Engineer: The target is a bacterial DUF4176 domain-containing protein, possibly just one domain of it: MKFLAIGSIVKLKKGEHLLMITSRLPLYNNEGNIGYFEYLACLYPEGFSEKESFFFNHDDIEEILFEGFESSQENDFQKHIEEVLPSIKYPRLTIL

The starting nanobody, with residues numbered sequentially along each chain rather than by an antibody scheme, is: QVQLQESGGGLVQPGGSLRLSCAASGSTSSINVMGWYRQAPGKQRELVAAINDDGNTIYADSVKGRFTISRDNAKNTVYLQMNSLKPEDTAVYYCTALSFARQYLYWGQGTQVTVSS

In silico complex, binder last:
């Protein structure tokens, strides 16, 4: 799976709003069960808010409107998390 | 910021061993995965081994059974024990640290490993 860059703008299948991706592989505590989502995002163009954060997976994306800037550092990060993901023992969570 | 300092590289004969060390300093509480990449002349960087904060490891197929990654959490240091070295292992070895909270992959400056035939 290829991760989207930070700053990518997406629309979710179940959402009305545009979201801007801010993290890849965030951990989430689901009522004591720690897992991960593939993405964390904020509202676009509103920006970061601790109270309006959106966790989701790549399969939840309906449309990618903009792919964020892929510097060599961003490409290295994406490849590294793809390579080390099998060592992560936390389960992938799903929305709903 | 995280700073990574490698040591332990050098020249070794085929079949020999080396132990690489990488000490992390700075904002180390945010590090989730430490590891090693290598880059041989004319080739792309490749993952050699990684170890997460739970102790789970991953290795490239080319090094399984010969290399062992380990870490000392108290010192924020990762080690790569390289046994049965081959000329194909000749490369610059880079220590890495991955922070999910910072969304950043930190790199050391690299240490040369040369396996002379």
């Amino acid at each position: 799976m290829k991760f989207l860059a930070i700053g990518s703008i997406v629309k979710l299948k179940k959402g009305e709003h545009l979201l801007m991706i801010t993290s890849r592989l965030p951990l989430y505590n689901n009522e004591g069960n720690i897992g991960y989502f593939e993405y964390l995002a904020c509202l676009y163009p509103e920006g970061f808010s601790e109270k309006e954060s959106f966790f989701f997976n790549h399969d939840d994306i309906e449309e990618i409107l903009f792919e964020g800037f892929e510097s060599s550092q961003e490409n290295d990060f994406q490849k590294h998390i793809e390579e080390v993901l099998p060592s992560i023992k936390y389960p992938r969570l799903t929305i709903l | 910021q995280v700073q990574l300092q490698e040591s332990g590289g050098g020249l070794v004969q085929p079949g020999g061993s080396l132990r690489l060390s990488c000490a992390a300093s700075g904002s180390t509480s945010s590090i989730n995965v430490m590891g090693w990449y290598r880059q041989a002349p004319g080739k792309q960087r490749e993952l050699v081994a990684a170890i997460n904060d739970d102790g789970n490891t991953i290795y490239a197929d080319s090094v399984k059974g010969r290399f062992t990654i380990s870490r000392d959490n108290a010192k924020n240091t990762v080690y790569l024990q390289m046994n049965s070295l081959k000329p194909e292992d000749t490369a610059v070895y880079y220590c890495t640290a991955l922070s999910f909270a910072r969304q950043y992959l930190y790199w050391g400056q690299g240490t040369q490993v040369t396996v002379s035939s």

Analyst: Everything said here about structures and binding outcomes comes from computational prediction, not measurement.

Engineer: With the starting design as the reference, what does Q103E in the binder's CDR3 do?

Analyst: The variant is expected to be a much weaker binder. In the reference, Gln103 lies against the target's Ile6, Ser23, Arg24 and Phe77, and hydrogen-bonds to Arg24, including its backbone. With glutamate, no reliable binding arrangement emerges. A nearby arginine might seem to invite an acid, but glutamate lacks the amide's hydrogen-bond donor and may be costly to bury.

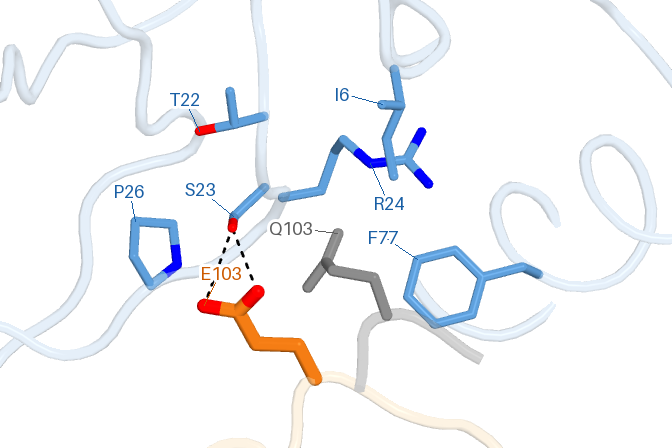
Q103E is shown near the target's Ser23, Arg24 and Phe77, with the old side chain gray, the new one orange and target residues blue. The close-ups each come from a single predicted structure, whose polar contacts are dashed; a bond that most other predictions lack is treated as absent in the text.

Engineer: What about V33S, in CDR1?

Analyst: It is strongly disfavored by the calculation. The binder's Val33 rests against Val84 on a target helix, and the serine variant cannot be placed with confidence. A small polar side chain probably covers that hydrophobic spot poorly.

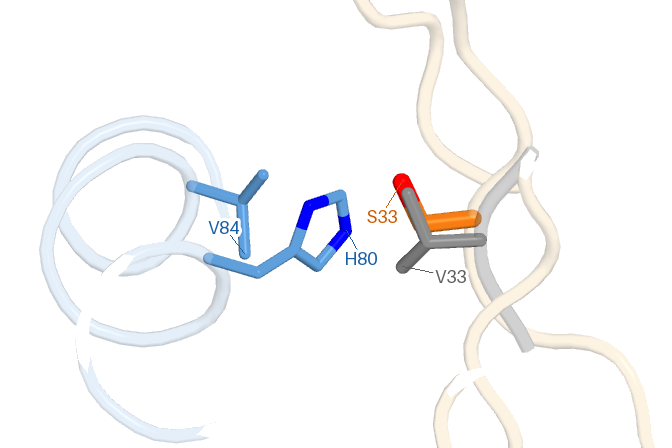
V33S is shown with the target's His80 and Val84.

Engineer: How does S99K in CDR3 fare?

Analyst: It scores far below the reference. The binder's Ser99 only grazes the target's Phe77, yet lysine leaves the docking uncertain. So slight a contact doesn't explain the loss, though a long, charged side chain might disturb the loop.

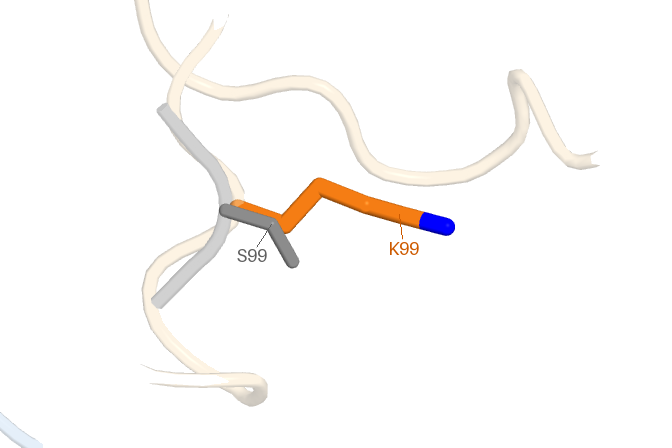
S99K is laid onto the earlier design's pose, with no target residue close enough to be drawn.

Engineer: And lysine in CDR2, with N52K?

Analyst: By the model, that variant is far less likely to bind. The binder's Asn52 hydrogen-bonds to the backbone of the target's Ser87, while the lysine variant has no dependable placement. Positive charge may be unwelcome so near the target's Ile88 and Lys89.

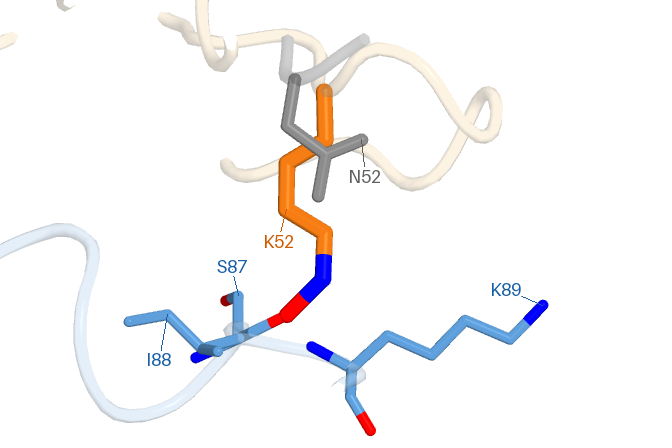
N52K is shown with the target's Ser87, Ile88 and Lys89.

Engineer: What happens with Q103N?

Analyst: It underperforms in silico, and the predicted complex is uncertain. Asparagine keeps the amide but is one carbon shorter, so it plausibly cannot reach the target's Arg24 as glutamine does while also lying against Phe77.

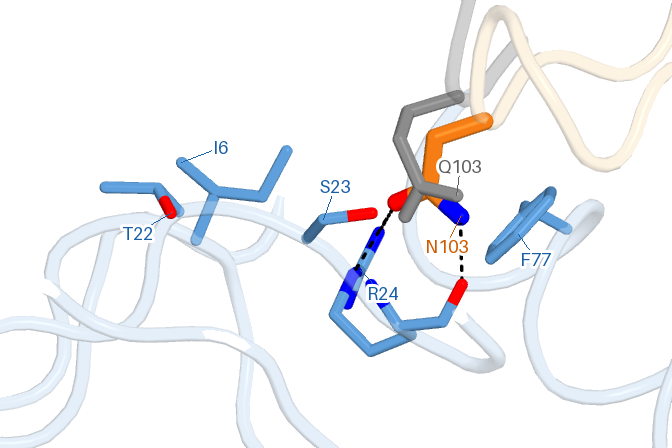
Q103N is shown with the target's Ile6, Ser23, Arg24 and Phe77.

Engineer: And Q103L at the same position?

Analyst: The calculation disfavors it heavily, and finds no convincing binding mode. Leucine offers a nonpolar surface, but its side chain cannot hydrogen-bond to the target's Arg24. Taken together, the replacements here suggest that the site needs both glutamine's reach and its neutral amide.

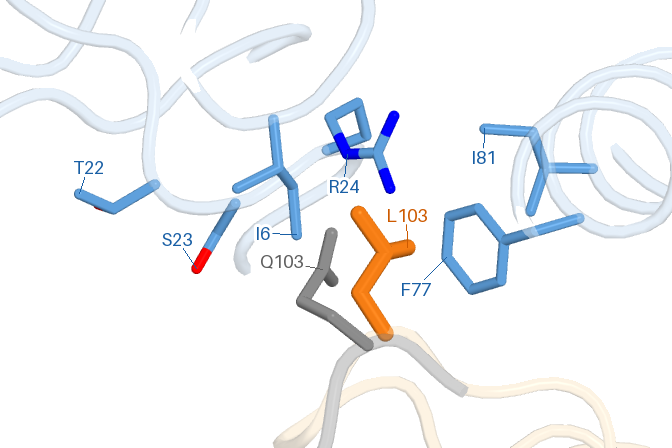
Q103L is laid onto the earlier design's pose, near the target's Ser23, Arg24 and Phe77.

Engineer: What comes of I58S in CDR2?

Analyst: A much weaker binder is expected. The binder's Ile58 leans on the target's Pro86, and with serine the model cannot settle on a complex. Proline's ring is a nonpolar surface, which a branched hydrocarbon presumably covers better than a short hydroxyl side chain.

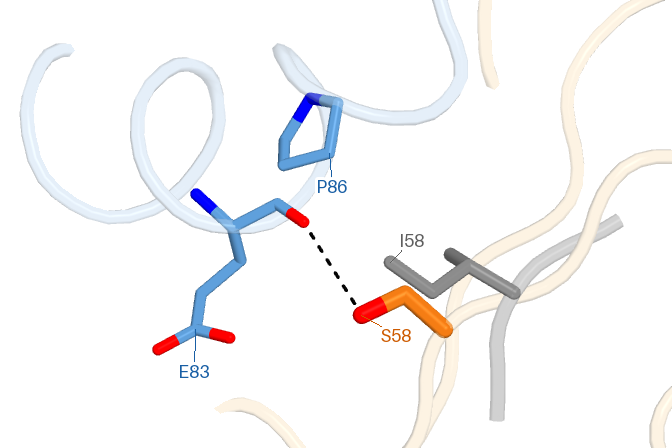
I58S is shown with the target's Glu83 and Pro86.

Engineer: How about L105R, in CDR3?

Analyst: This variant falls far below the reference in the calculation. The binder's Leu105 sits against Asp76, Phe77 and His80 along a target helix. Arginine could in principle pair with Asp76, but no trustworthy arrangement appears. Its length and charge may be hard to accommodate there.

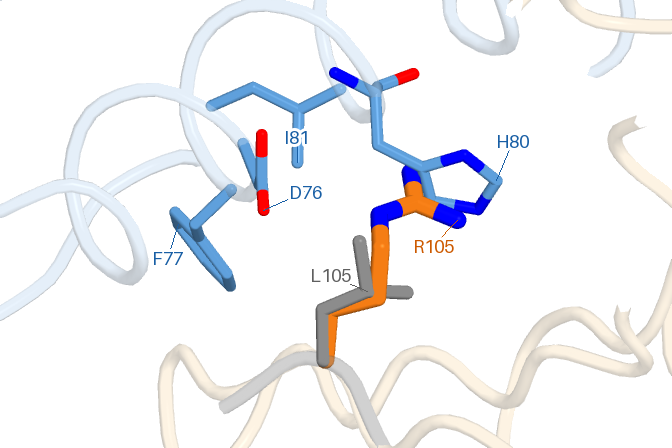
L105R is laid onto the earlier design's pose, beside the target's Asp76, Phe77 and His80.

Engineer: What does L105F do there?

Analyst: It is less likely to bind, by the model. Phenylalanine keeps leucine's hydrophobic character, yet its position against the target is unresolved. The rigid ring may fit less readily by the target's Phe77 and His80, at least in this version of the binder.

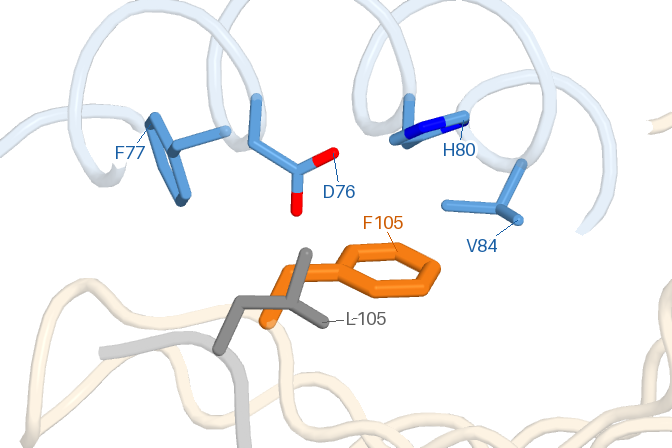
L105F is shown with the target's Asp76, Phe77, His80 and Val84.

Engineer: What about F100L, also in CDR3?

Analyst: It outperforms the reference in silico. Phe100 touched the target's Leu25 and Ile88, whereas Leu100 keeps only Leu25. Elsewhere, the binder's Asp53 gains a salt bridge with the target's Lys89, while the binder's Asn56 loses its hydrogen bond to the Ser87 backbone and Gln103 leaves Ile6. The smaller hydrophobic side chain may let the loops settle differently. F100L is carried forward as the new reference.

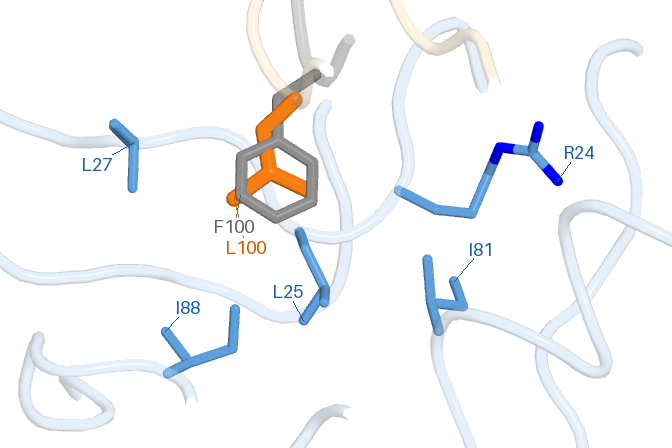
F100L is shown with the target's Leu25, Leu27 and Ile88.

Engineer: On that reference, how does L105S fare?

Analyst: It scores about level, so the reference keeps leucine. Leu105 now contacts the target's Phe77 and His80. Serine gives up Phe77 but still touches His80 and hydrogen-bonds to it, while the binder's Tyr37 loses its own hydrogen bond to that histidine. The trades seem to cancel, so a hydrophobic residue is not strictly required here.

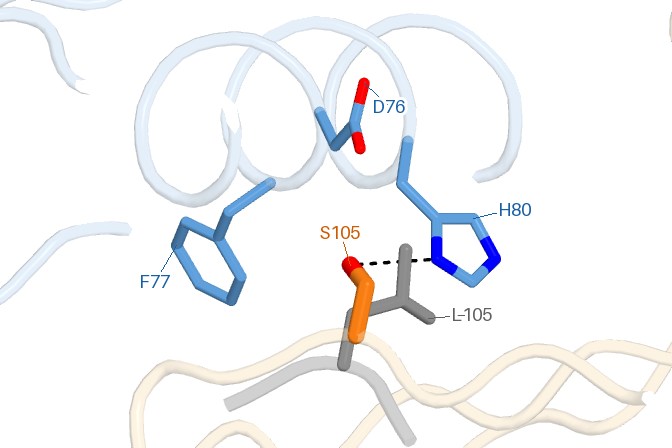
L105S is shown with the target's Asp76, Phe77 and His80.

Engineer: And N32W, in CDR1?

Analyst: The calculation strongly disfavors it. The binder's Asn32 just brushes the target's Tyr90, and tryptophan yields no credible complex. Although nonpolar target residues lie nearby, the large indole may crowd them or reshape CDR1. The old contact is too faint to settle the cause.

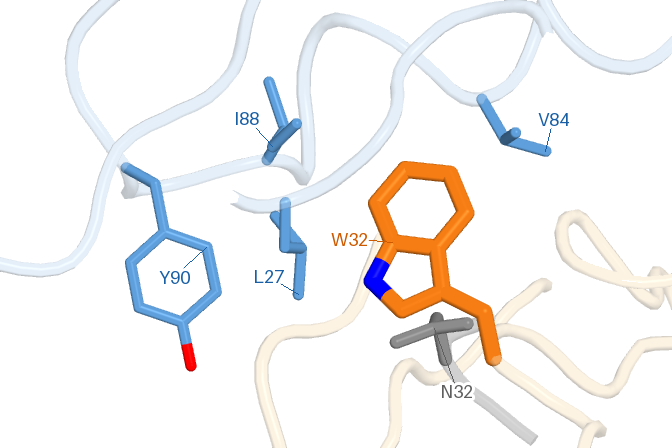
N32W is shown with the target's Leu27, Val84, Ile88 and Tyr90.

Engineer: What is the effect of D53E in CDR2?

Analyst: The variant is expected to be a stronger binder. Asp53 both touched the target's Lys89 and formed a salt bridge with it. The longer Glu53 keeps the charge and the touch but not the bridge, and the binder's Tyr37 stops pressing against the target's Glu83. These contacts don't explain the gain. D53E joins F100L in the reference.

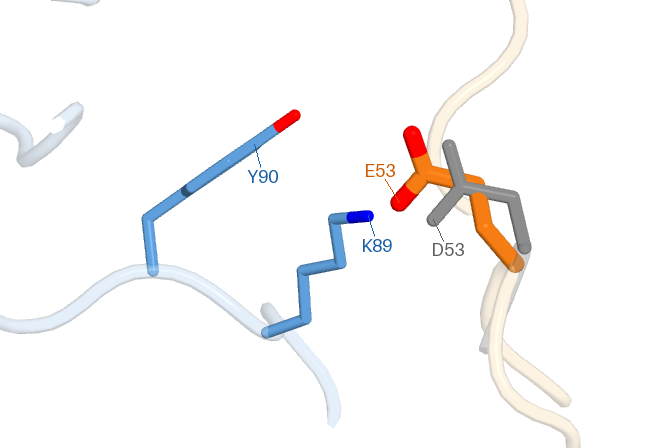
D53E is shown with the target's Lys89 and Tyr90.

Engineer: How does L105Q compare with that?

Analyst: It underperforms by a wide margin in silico. In this reference, Leu105 rests only on the target's His80, and glutamine leaves the binder without a well-defined placement. Since serine was tolerated earlier, polarity alone is an unlikely cause. The size and geometry of the polar group may matter.

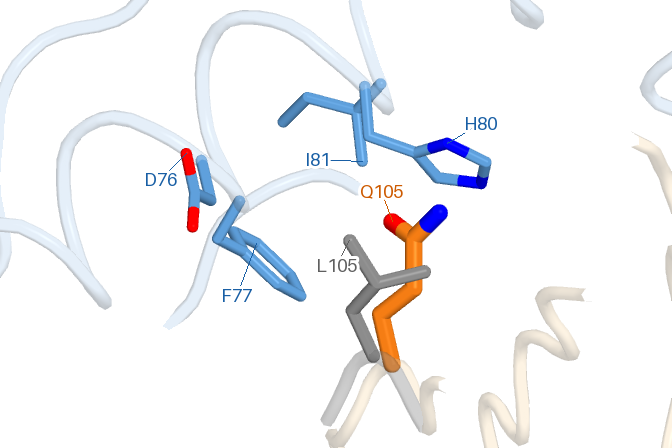
L105Q is laid onto the earlier design's pose, near the target's Asp76, Phe77 and His80.

Engineer: And L105F, now alongside F100L and D53E?

Analyst: The calculation rates it about the same as the reference, which stays unchanged. Phe105 keeps the target's His80 and adds Val84. The binder's Val33 shifts from Val84 to Ser87 and Ile88, and Tyr37 regains its contact with Glu83. However, the binder's Arg45 loses its salt bridge to Asp76, and Leu98 parts from Phe77. This replacement was disfavored in the starting design, so its effect appears to depend on the surrounding residues.

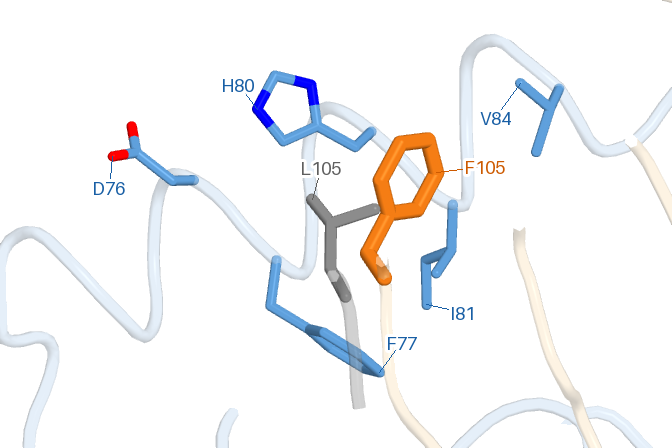
L105F is shown with the target's Phe77, His80 and Val84.

Engineer: What does N52F do in CDR2?

Analyst: It is more likely to bind, by the model. Phe52 trades asparagine's hydrogen bond to the Ser87 backbone for contact with the target's Val84, Ser87 and Ile88. The binder's Asn56 regains its bond to that backbone, and Gln103 gains contact and a hydrogen bond with Arg24. Meanwhile, the binder's Val33 draws away from Val84, and Glu53 from Lys89. An uncharged ring probably suits this largely nonpolar patch in a way lysine did not. N52F is added to the reference.

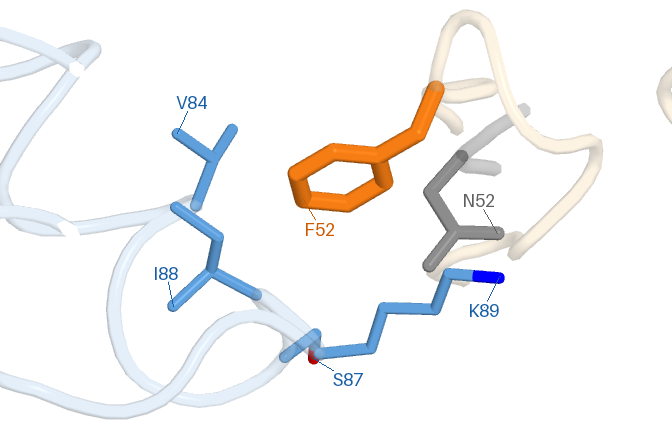
N52F is shown with the target's Val84, Ser87, Ile88 and Lys89.

Engineer: What about L105N?

Analyst: It scores far below the reference. Leu105 lies against the target's Asp76 and His80, while Asn105 hydrogen-bonds to both and stays nestled only against His80. New hydrogen bonds need not be a net gain, and these may fail to repay the cost of taking an amide out of water. That would also fit the glutamine result at this position.

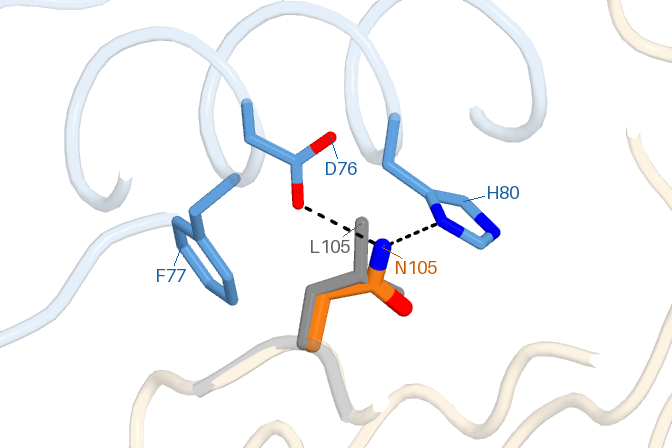
L105N is shown with the target's Asp76, Phe77 and His80.

Engineer: And V33R, in CDR1?

Analyst: It is expected to be a weaker binder, so valine stays. Val33 now only skims the target's His80 and Val84, whereas Arg33 contacts His80 and forms a salt bridge with Glu83. The binder's Tyr37 and Phe52 also pick up contact with Glu83, and Glu53 with Lys89. But Tyr37 loses its hydrogen bond to His80, Phe52 leaves Ile88, and Asn56 loses the Ser87 backbone. The new charge pair seems not to make up for unsettling its neighbors.

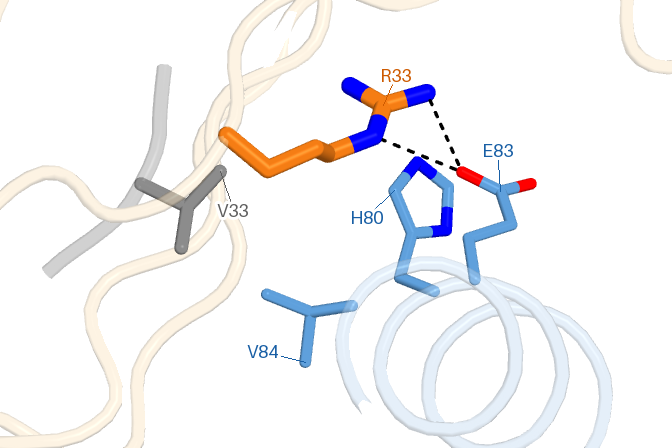
V33R is shown with the target's His80, Glu83 and Val84.

Engineer: Which design comes out best overall?

Analyst: The one carrying N52F, D53E and F100L. It scores far above the starting design, and its interface is predicted with confidence. Its sequence is: QVQLQESGGGLVQPGGSLRLSCAASGSTSSINVMGWYRQAPGKQRELVAAIFEDGNTIYADSVKGRFTISRDNAKNTVYLQMNSLKPEDTAVYYCTALSLARQYLYWGQGTQVTVSS

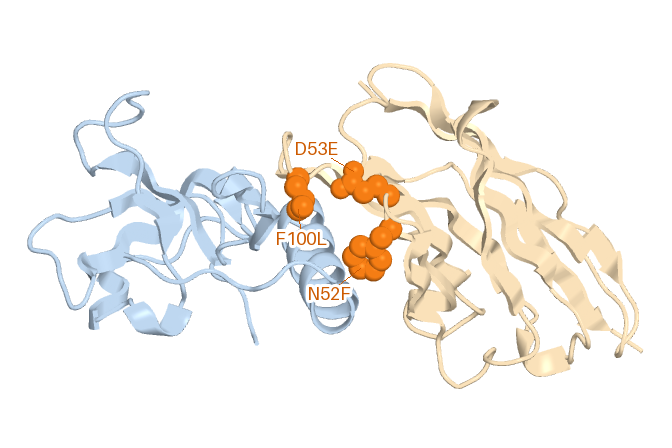
The whole final complex is shown with the target pale blue, the binder pale orange and the side chains that differ from the start as orange spheres.

Engineer: What does this target want from a binder?

Analyst: The predictions favor hydrophobic cover along its helical surface, with a few well-placed polar groups. In CDR3, Leu98 meets the target's Phe77, His80 and Ile81, and leucine is preferred to phenylalanine at position 100, against Leu25 and Leu27. Position 103 favors glutamine, whose amide engages the target's Arg24.

In CDR2, the model prefers an aromatic ring at 52 and a branched nonpolar residue at 58, both over the target's Val84 and Ser87. The binder's Asn56 bonds to the Ser87 backbone, and Asp54 pairs with Lys89. Glutamate is favored at 53 for reasons the contacts leave open.

The framework contributes too, though it was not varied. Its Tyr37 hydrogen-bonds to the target's His80 and Glu83, Leu47 lies against Glu83, and Arg45 and Trp107 meet Asp76 by a salt bridge and by close contact, respectively.

Nothing tried is predicted to beat leucine at binder position 105. Serine and phenylalanine each match it in one background, while arginine, glutamine and asparagine are strongly disfavored. The predictions also argue against changing Gln103, against serine or arginine at 33, serine at 58, lysine at 52 or 99, and tryptophan at 32. They favor a good overall fit more than an added hydrogen bond or salt bridge that disturbs it.